Interviewer: The target is the biotin carboxyl carrier protein subunit of acetyl-CoA carboxylase, from Gammaproteobacteria.

Target sequence: MELDISTHVSGQIWKLEVSEGEMVSKEQIICIVECMKMEIPIVAAESGHLKCWHVSEQDSVIEGQSIGVLVKGV

Starting antibody Fv, numbered sequentially along each chain: VH: QVQLVQSGAEVKKPGASVKVSCKVSGYDFGDYNLHWVRQAPGKGLEWMGGFLPKIGKTIYAQKFQGRVTMTEDTSTDTAYMELSSLRSEDTAVYYCATFYVDEDDDSWSIPWGRGTLVTVSS VL: QSALTQPPSASGSPGQSVTISCTGTSSDVGGLASVSWYQQHPGKAPKLMIYEVSERPSGVPDRFSGSKSGNTASLTVSGLQAEDEADYYCSSIGDNNKDLVFGTGTKVTVL

In silico complex, binder last:
Amino acid sequence: MELDISTHVSGQIWKLEVSEGEMVSKEQIICIVECMKMEIPIVAAESGHLKCWHVSEQDSVIEGQSIGVLVKGV
Amino acid sequence: QVQLVQSGAEVKKPGASVKVSCKVSGYDFGDYNLHWVRQAPGKGLEWMGGFLPKIGKTIYAQKFQGRVTMTEDTSTDTAYMELSSLRSEDTAVYYCATFYVDEDDDSWSIPWGRGTLVTVSS
Amino acid sequence: QSALTQPPSASGSPGQSVTISCTGTSSDVGGLASVSWYQQHPGKAPKLMIYEVSERPSGVPDRFSGSKSGNTASLTVSGLQAEDEADYYCSSIGDNNKDLVFGTGTKVTVL
């Protein structure tokens, strides 16, 4: 099952912590968004593999925007 | 329901290769990850690698890198694991297992094949 | 990547509880790493009992529970029954974020 990864804040992509094909655990920090000089973590909703990012570091994003895709499971 | 049917037992000599098959039914073959795990007699489970179709990648355990090849035939829903340069310590039961998530309650299921005994003897 | 460490055996009488440990490093068992537990009866394929540290698949009784503290995950089997006599293996994601790693296995005996 594929899950959308979205940001809950508007800002700029500061860091993408995982690469395509890497496994992630539920609640693992996978992306950091800079919002008003604060670093806001985006976490994996479920355990799985990162399929792809729709964004690159330094990209501007808005609240609710899809930024990537997670495939559930090991 | 998902079923994994593995090929029959094999007897091989040191230095040979073996190719084990795993036919999957009950889901679309390209939807779920498939893993190969082996178990030497009286020993524990050892992960060999996995096929991640939604990602488009096959990942091999470091220990087996260079000796194992995992392939898939989507027309027959069959996965294959080939292990080369066999040694006596490769004597083991070889399992395939697939990762399945129930869409109704998001619970995980990992059905396993019954295993394929590969015996390597001189 | 080393196997996750489990005690080689554990035992209990019917109705008692048995807890099996699974110890790794901060990158494989520690932190938020996903941990699964498998039960294997002799001559059979393994069966998933616990995933994501503490979740049970459909059909697994609630007397099987999982937890984690520091670098150690635990499987607890309460209300021990004869059919619980089996080998138990933990697994997690290895240090490279790609490999799966199994524990060394624990044989549970029901006395």
């Amino acid at each position: 099952m594929e899950l959308d990864i979205s940001t809950h804040v508007s800002g700029q992509i500061w860091k993408l912590e995982v690469s395509e094909g890497e496994m992630v655990s539920k609640e693992q920090i996978i992306c950091i968004v800079e919002c008003m000089k604060m670093e806001i973590p985006i976490v994996a909703a479920e355990s799985g593999h990162l399929k792809c990012w729709h964004v690159s570091e330094q990209d501007s994003v808005i609240e609710g925007q899809s930024i990537g895709v997670l495939v559930k499971g090991v | 329901q998902v079923q994994l049917v593995q090929s029959g037992a094999e007897v091989k000599k040191p230095g040979a290769s073996v190719k084990v098959s795993c036919k999957v039914s009950g889901y679309d073959f390209g939807d779920y990850n498939l893993h190969w795990v082996r178990q030497a007699p009286g020993k524990g489970l050892e992960w060999m690698g996995g096929f991640l179709p939604k990602i488009g990648k096959t990942i091999y355990a470091q220990k087996f890198q260079g000796r194992v090849t995992m392939t898939e035939d989507t027309s027959t829903d069959t996965a294959y694991m080939e292990l080369s340069s066999l040694r006596s310590e490769d004597t083991a039961v070889y399992y395939c297992a697939t990762f399945y998530v129930d869409e109704d309650d998001d619970s995980w299921s990992i059905p396993w094949g019954r295993g394929t005994l590969v015996t390597v003897s001189s | 990547q080393s196997a996750l460490t489990q005690p080689p055996s554990a035992s209990g009488s019917p109705g008692q509880s048995v807890t099996i440990s699974c110890t790794g490093t901060s990158s494989d068992v520690g932190g938020l790493a996903s941990v699964s537990w498998y039960q294997q009866h002799p001559g059979k394929a393994p069966k998933l009992m616990i995933y994501e540290v503490s979740e049970r698949p459909s059909g697994v009784p609630d007397r099987f529970s999982g937890s984690k503290s520091g670098n150690t995950a635990s499987l607890t089997v309460s209300g021990l029954q004869a059919e619980d006599e089996a080998d138990y293996y933990c697994s997690s994601i290895g240090d490279n974020n790609k490999d799966l790693v199994f524990g060394t296995g624990t044989k549970v005996t029901v006395l």

Designer: All structures and binding outcomes here are computed, and only experiments could confirm them.

Interviewer: What happens with valine in place of heavy Ile59 and alanine in place of light Leu100?

Designer: The starting design has no reliable placement on the target, so the old contacts are unknown. The variant is inferior by the score. Both side chains shrink, but its position is also uncertain, leaving no structural explanation.

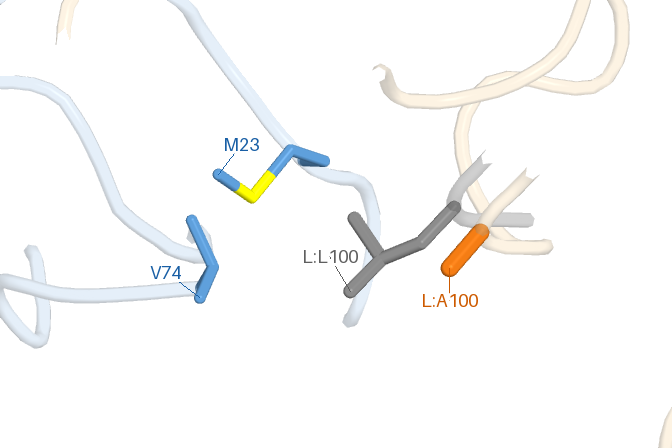
Alanine in place of light Leu100, with the old side chain gray, the new one orange, and target Met23 and Val74 blue. Here and below, any dashes link polar atoms that lie close in one sampled model; some don't hold up in repeat predictions, and the text doesn't count them.

Interviewer: And aspartate in place of heavy Phe99, with methionine in place of heavy Asp106?

Designer: Both sit in CDR-H3, with no known partners. Predicted affinity is lower than at the start, and no dependable binding mode emerges. Trading a hydrophobic ring for a charge may be costly, but the two effects cannot be separated.

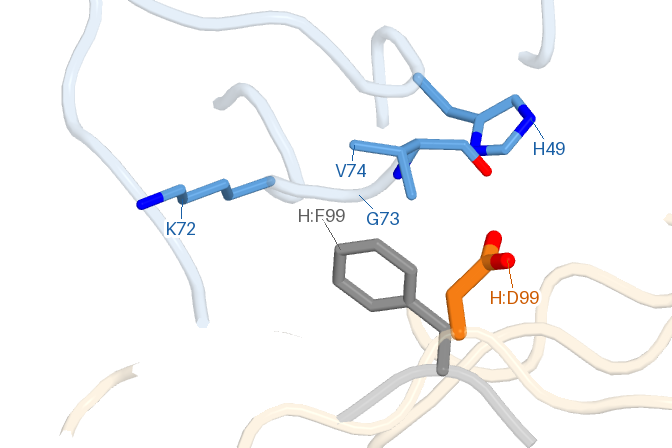
Aspartate in place of heavy Phe99, with target His49, Lys72, Gly73 and Val74.

Interviewer: How about serine in place of heavy Asn33?

Designer: What this CDR-H1 asparagine touches is likewise unclear. By the score, the variant is inferior to the start. Serine has less reach for hydrogen bonding, though with the complex still unresolved, that reason is a guess.

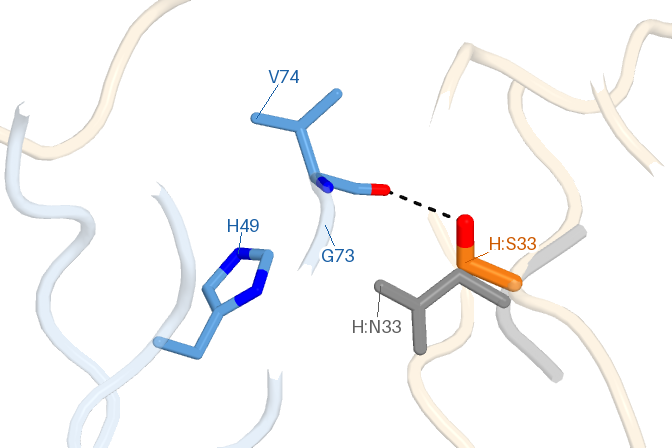
Serine in place of heavy Asn33, with target His49, Gly73 and Val74.

Interviewer: What does serine in place of light Ala33 do?

Designer: The alanine, in CDR-L1, has no assignable contacts. Predicted affinity is higher, making this the best design so far. The antibody now takes a credible position, with the serine just grazing target Ser25 and Lys26. A hydroxyl may suit that polar loop, but such faint contact hardly explains the gain.

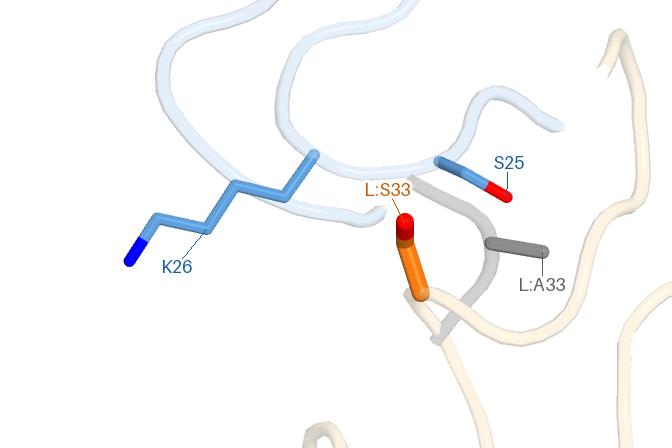
Serine in place of light Ala33 by target Ser25 and Lys26, with the earlier binder overlaid on the variant's pose.

Interviewer: Suppose we add tyrosine in place of heavy Phe99, leucine in place of light Ser34 and threonine in place of light Asp99?

Designer: The phenylalanine rests against target Gly73 and Val74, the serine meets target Ser25, and the aspartate skims target Met23. This variant is superior by the score, so all three mutations carry forward.

Tyrosine keeps the same partners, leucine adds target Met23, and threonine has no lasting contact. Light Leu32 also gains target Met23, heavy Trp108 gains target Ser47, and heavy Asp106 nears the similarly charged target Glu46. Heavy His35 loses its packing with target Val74, as does light Leu100 with target Met23. The new leucine's hydrophobic contact may help, but no single mutation can take the credit.

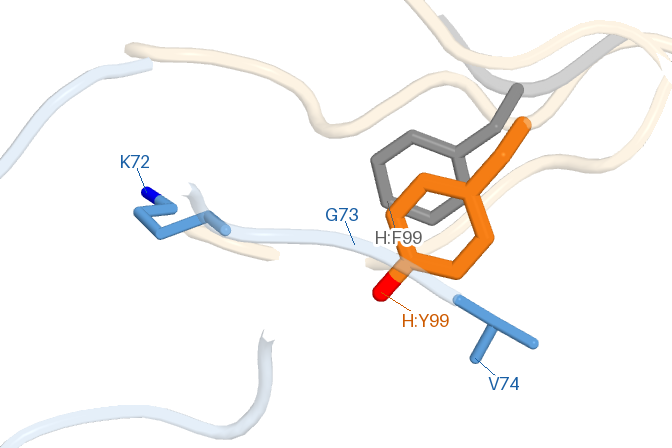
Tyrosine in place of heavy Phe99, with target Lys72, Gly73 and Val74.

Interviewer: What about asparagine in place of heavy Tyr99, lysine in place of light Asn96 and tyrosine in place of light Lys98?

Designer: Heavy Tyr99 covers target Gly73 and Val74. In CDR-L3, light Asn96 brushes target Glu22, and light Lys98 lies along target Gly21 and Glu22. Predicted affinity is far lower, and the antibody no longer has a trustworthy placement. Losing hydrophobic surface or moving the charge beside the glutamate could each be responsible.

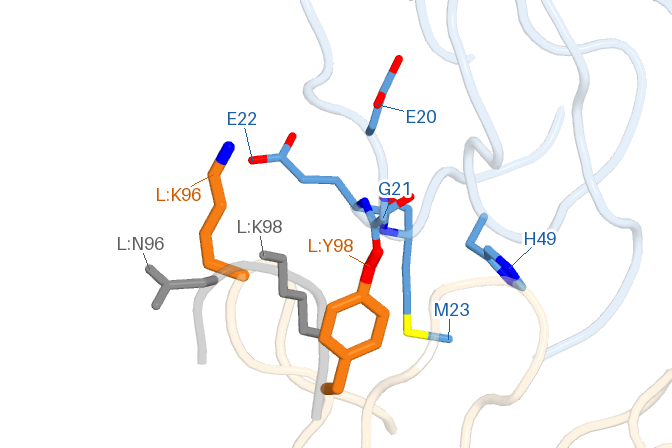
Tyrosine in place of light Lys98 and lysine in place of light Asn96, with target Glu20 through Met23 and His49.

Interviewer: And glutamine in place of both light Leu32 and light Glu52?

Designer: The leucine leans on target Met23, while the CDR-L2 glutamate hydrogen-bonds to target Ser47. Predicted affinity is essentially unchanged, and neither mutation is kept. Light Gln32 hydrogen-bonds to the backbone of target Met23, light Gln52 preserves the serine bond, and light Asn97 gains target Glu22. Polar contact may compensate for lost packing, and the serine bond apparently needs no charge.

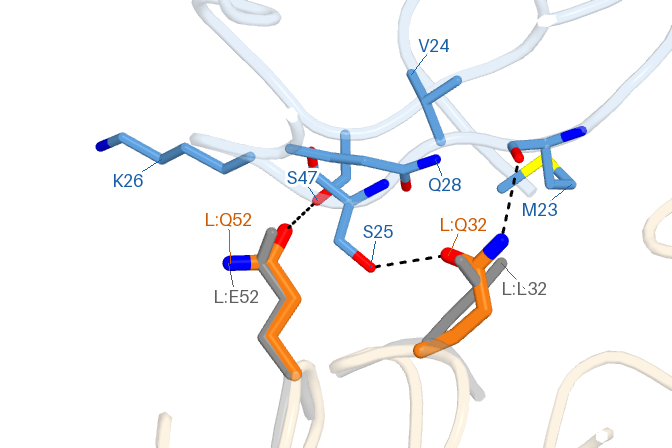
Glutamine in place of light Leu32 and light Glu52, with target Met23 through Lys26, Gln28 and Ser47.

Interviewer: How do glutamine in place of light Ile93 and isoleucine in place of light Leu100 fare?

Designer: These CDR-L3 residues contact target Met23 and Val74, respectively. The pair is superior by the score and joins the best design so far. Glutamine only grazes target Met23, but the new isoleucine settles against it, and light Leu34 picks up target Val74. The hydrophobic side chains may fit better in this arrangement, though neither mutation is tested alone.

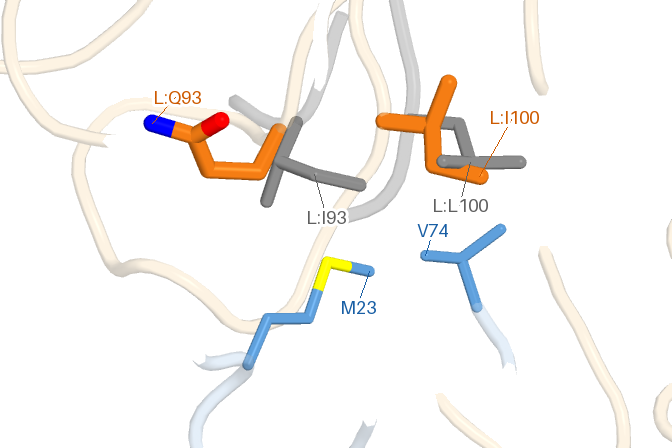
Glutamine in place of light Ile93 and isoleucine in place of light Leu100, with target Met23 and Val74.

Interviewer: What comes of valine in place of heavy Tyr99?

Designer: The tyrosine still sits against target Gly73 and Val74. Predicted affinity is higher with valine, which stays. Both contacts survive, while heavy Lys54 gains target Glu2, heavy Asp106 packs against target Glu46, and heavy Trp108 reaches target Gly73. A compact hydrophobic residue probably lets the surrounding loops close in.

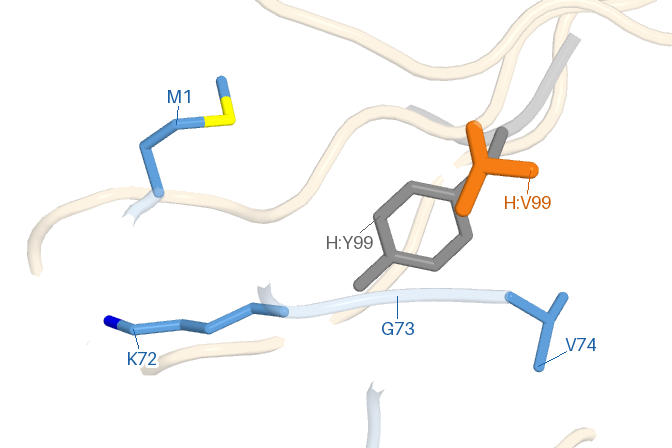
Valine in place of heavy Tyr99, with target Met1, Lys72, Gly73 and Val74.

Interviewer: And tyrosine in place of heavy Trp108?

Designer: This CDR-H3 tryptophan spans target Ser47, Gly73 and Val74. The variant is far inferior by the score. Tyrosine scarcely reaches the latter two. Heavy Asp106 loses its packing with target Glu46, light Ser33 its backbone hydrogen bond to target Ser25, and light Leu34 its contact with target Val74. Heavy Lys57 and Glu103 gain target Glu20 and Met1, respectively, but that apparently cannot replace the broad indole ring.

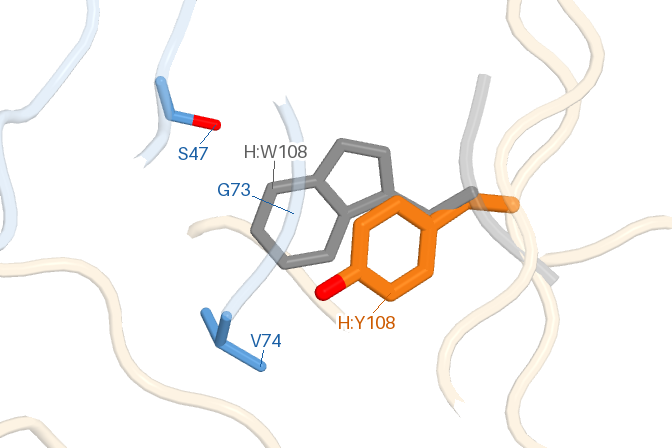
Tyrosine in place of heavy Trp108, with target Ser47, Gly73 and Val74.

Interviewer: What about phenylalanine in place of heavy Asp31 and arginine in place of light Ser33?

Designer: The aspartate brushes target Met1, and the serine has that backbone bond to target Ser25. Against the best design so far, predicted affinity is much lower. No convincing complex forms in the model. Either bulky replacement might crowd the interface, but there are no contacts to show which.

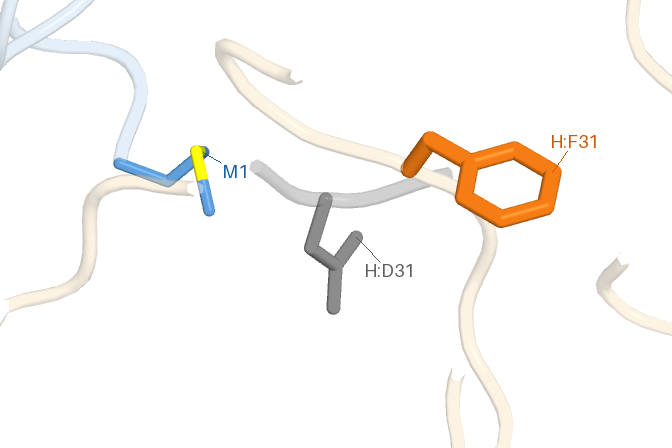
Phenylalanine in place of heavy Asp31 by target Met1, with the variant overlaid on the earlier design's pose.

Interviewer: Take tryptophan in place of heavy Tyr32, methionine in place of heavy Asn33 and aspartate in place of heavy Lys54. What follows?

Designer: The tyrosine contacts target Met1. The asparagine touches target Val74 and hydrogen-bonds to its backbone. The CDR-H2 lysine lies against target Met1, Glu2 and Val71, with a backbone hydrogen bond to target Lys51. By the score, this combination is far inferior.

The antibody shifts. Tryptophan skims target Met1 and Lys72, methionine meets target Met23, and aspartate touches and hydrogen-bonds to target His49. Contacts appear at target Glu20, Gly21 and Gln28, and heavy Asp106 moves away from target Glu46's charge. However, heavy His35 loses its bond to the target Val74 backbone, and heavy Ile55 leaves target His49. Together, the mutations probably disrupt the hold on the target's two ends.

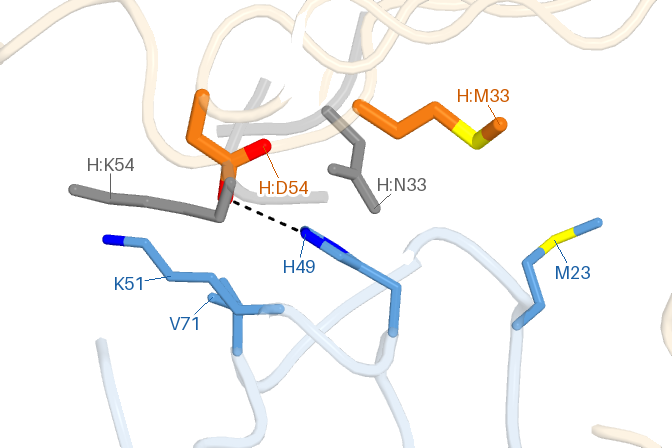
Aspartate in place of heavy Lys54 and methionine in place of heavy Asn33, with target Met23, His49, Lys51 and Val71 and the earlier binder overlaid on the variant's pose.

Interviewer: And lysine in place of heavy Tyr32, alone?

Designer: In the best design so far, that ring rests on target Met1. Predicted affinity is far lower. Lysine finds no stable partner, suggesting that a flexible, charged side chain is a poor substitute for tyrosine's fit against methionine.

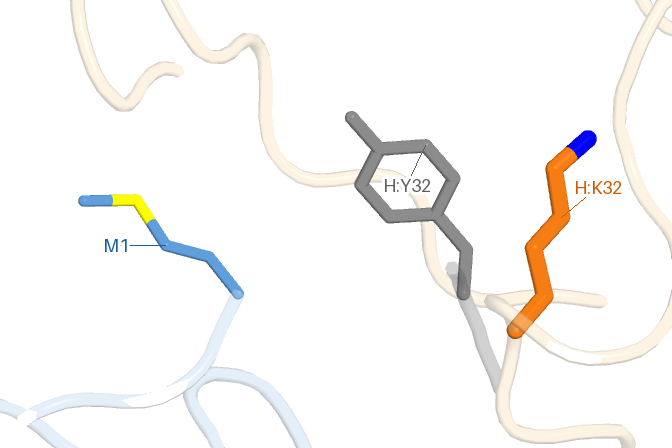
Lysine in place of heavy Tyr32, with target Met1.

Interviewer: How does serine in place of heavy Val101 do?

Designer: This CDR-H3 valine presses against target Lys72. Serine is inferior by the score. It hydrogen-bonds to that lysine, but heavy Asp106 loses its salt bridge there and its packing with target Glu46, and heavy Tyr32 leaves target Met1. The new bond seems worth less than the arrangement valine supports.

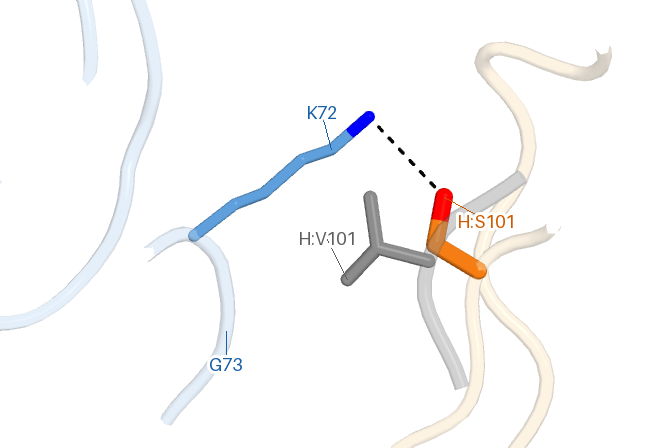
Serine in place of heavy Val101, with target Lys72 and Gly73.

Interviewer: What about serine in place of light Leu32, with leucine in place of light Ile100?

Designer: Both old residues contact target Met23, and light Leu32 also covers target Val24. Predicted affinity comes out much lower. Serine just brushes target Ser25, while the restored leucine touches target Met23 and Val74. Light Ser33 and Leu34 gain target Ser47, but heavy Tyr32, Val99 and Asp106 lose packing with target Met1, Gly73 and Glu46, respectively. Reduced cover over the target's Met23 strand is a plausible cause, though either mutation could contribute.

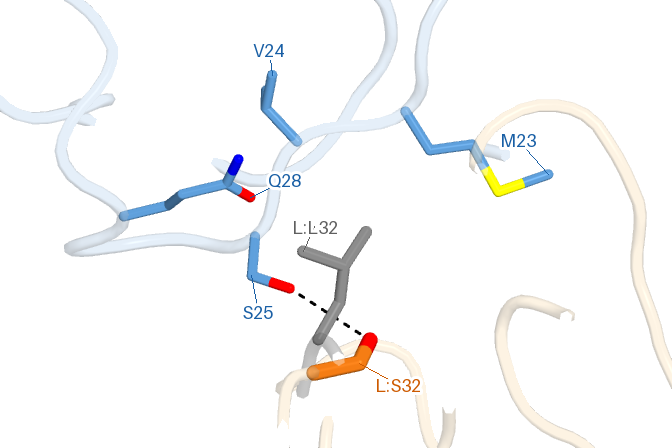
Serine in place of light Leu32, with target Met23, Val24, Ser25 and Gln28.

Interviewer: Which design is best overall?

Designer: The one with heavy Val99 and light Ser33, Leu34, Gln93, Thr99 and Ile100. Its predicted affinity is far higher than the starting design's, and its interface is modelled with confidence.

Its sequence: VH: QVQLVQSGAEVKKPGASVKVSCKVSGYDFGDYNLHWVRQAPGKGLEWMGGFLPKIGKTIYAQKFQGRVTMTEDTSTDTAYMELSSLRSEDTAVYYCATVYVDEDDDSWSIPWGRGTLVTVSS VL: QSALTQPPSASGSPGQSVTISCTGTSSDVGGLSLVSWYQQHPGKAPKLMIYEVSERPSGVPDRFSGSKSGNTASLTVSGLQAEDEADYYCSSQGDNNKTIVFGTGTKVTVL

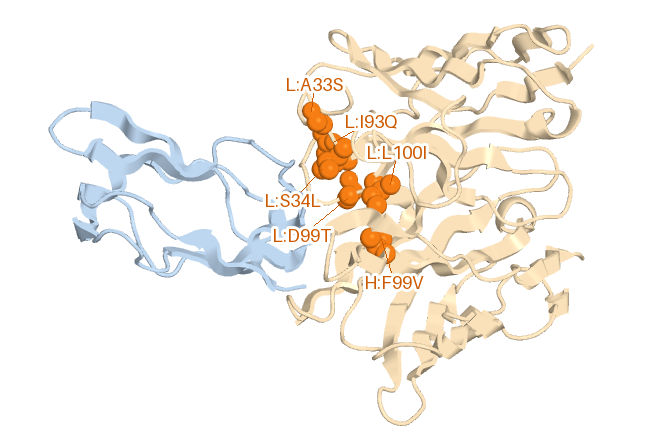
The whole final complex, with the target pale blue, the binder pale orange and side chains that differ from the start as orange spheres.

Interviewer: So what does this target want from a binder?

Designer: The predictions favor a heavy chain that holds both ends of the target. That means compact, hydrophobic heavy Val99 and broad heavy Trp108 against target Gly73 and Val74, with heavy Asn33 and His35 hydrogen-bonding to the terminal backbone. Aromatic heavy Tyr32 covers target Met1, heavy Lys54 and Ile55 lie against target Val71, and nonpolar heavy Val101 and acidic heavy Asp106 meet target Lys72.

On the light chain, they favor aliphatic Leu32, Leu34 and Ile100 around target Met23, small polar Ser33 beside target Ser25, Asn97 and Lys98 along target Glu22, and a hydrogen-bonding residue at position 52 for target Ser47. Several of these preferences rest only on grouped mutations or modelled contacts.

Single mutations argue most clearly against shrinking heavy Trp108 to tyrosine, putting lysine at heavy position 32, or using serine at heavy positions 33 or 101. A new hydrogen bond need not raise predicted affinity when the packing around it is lost.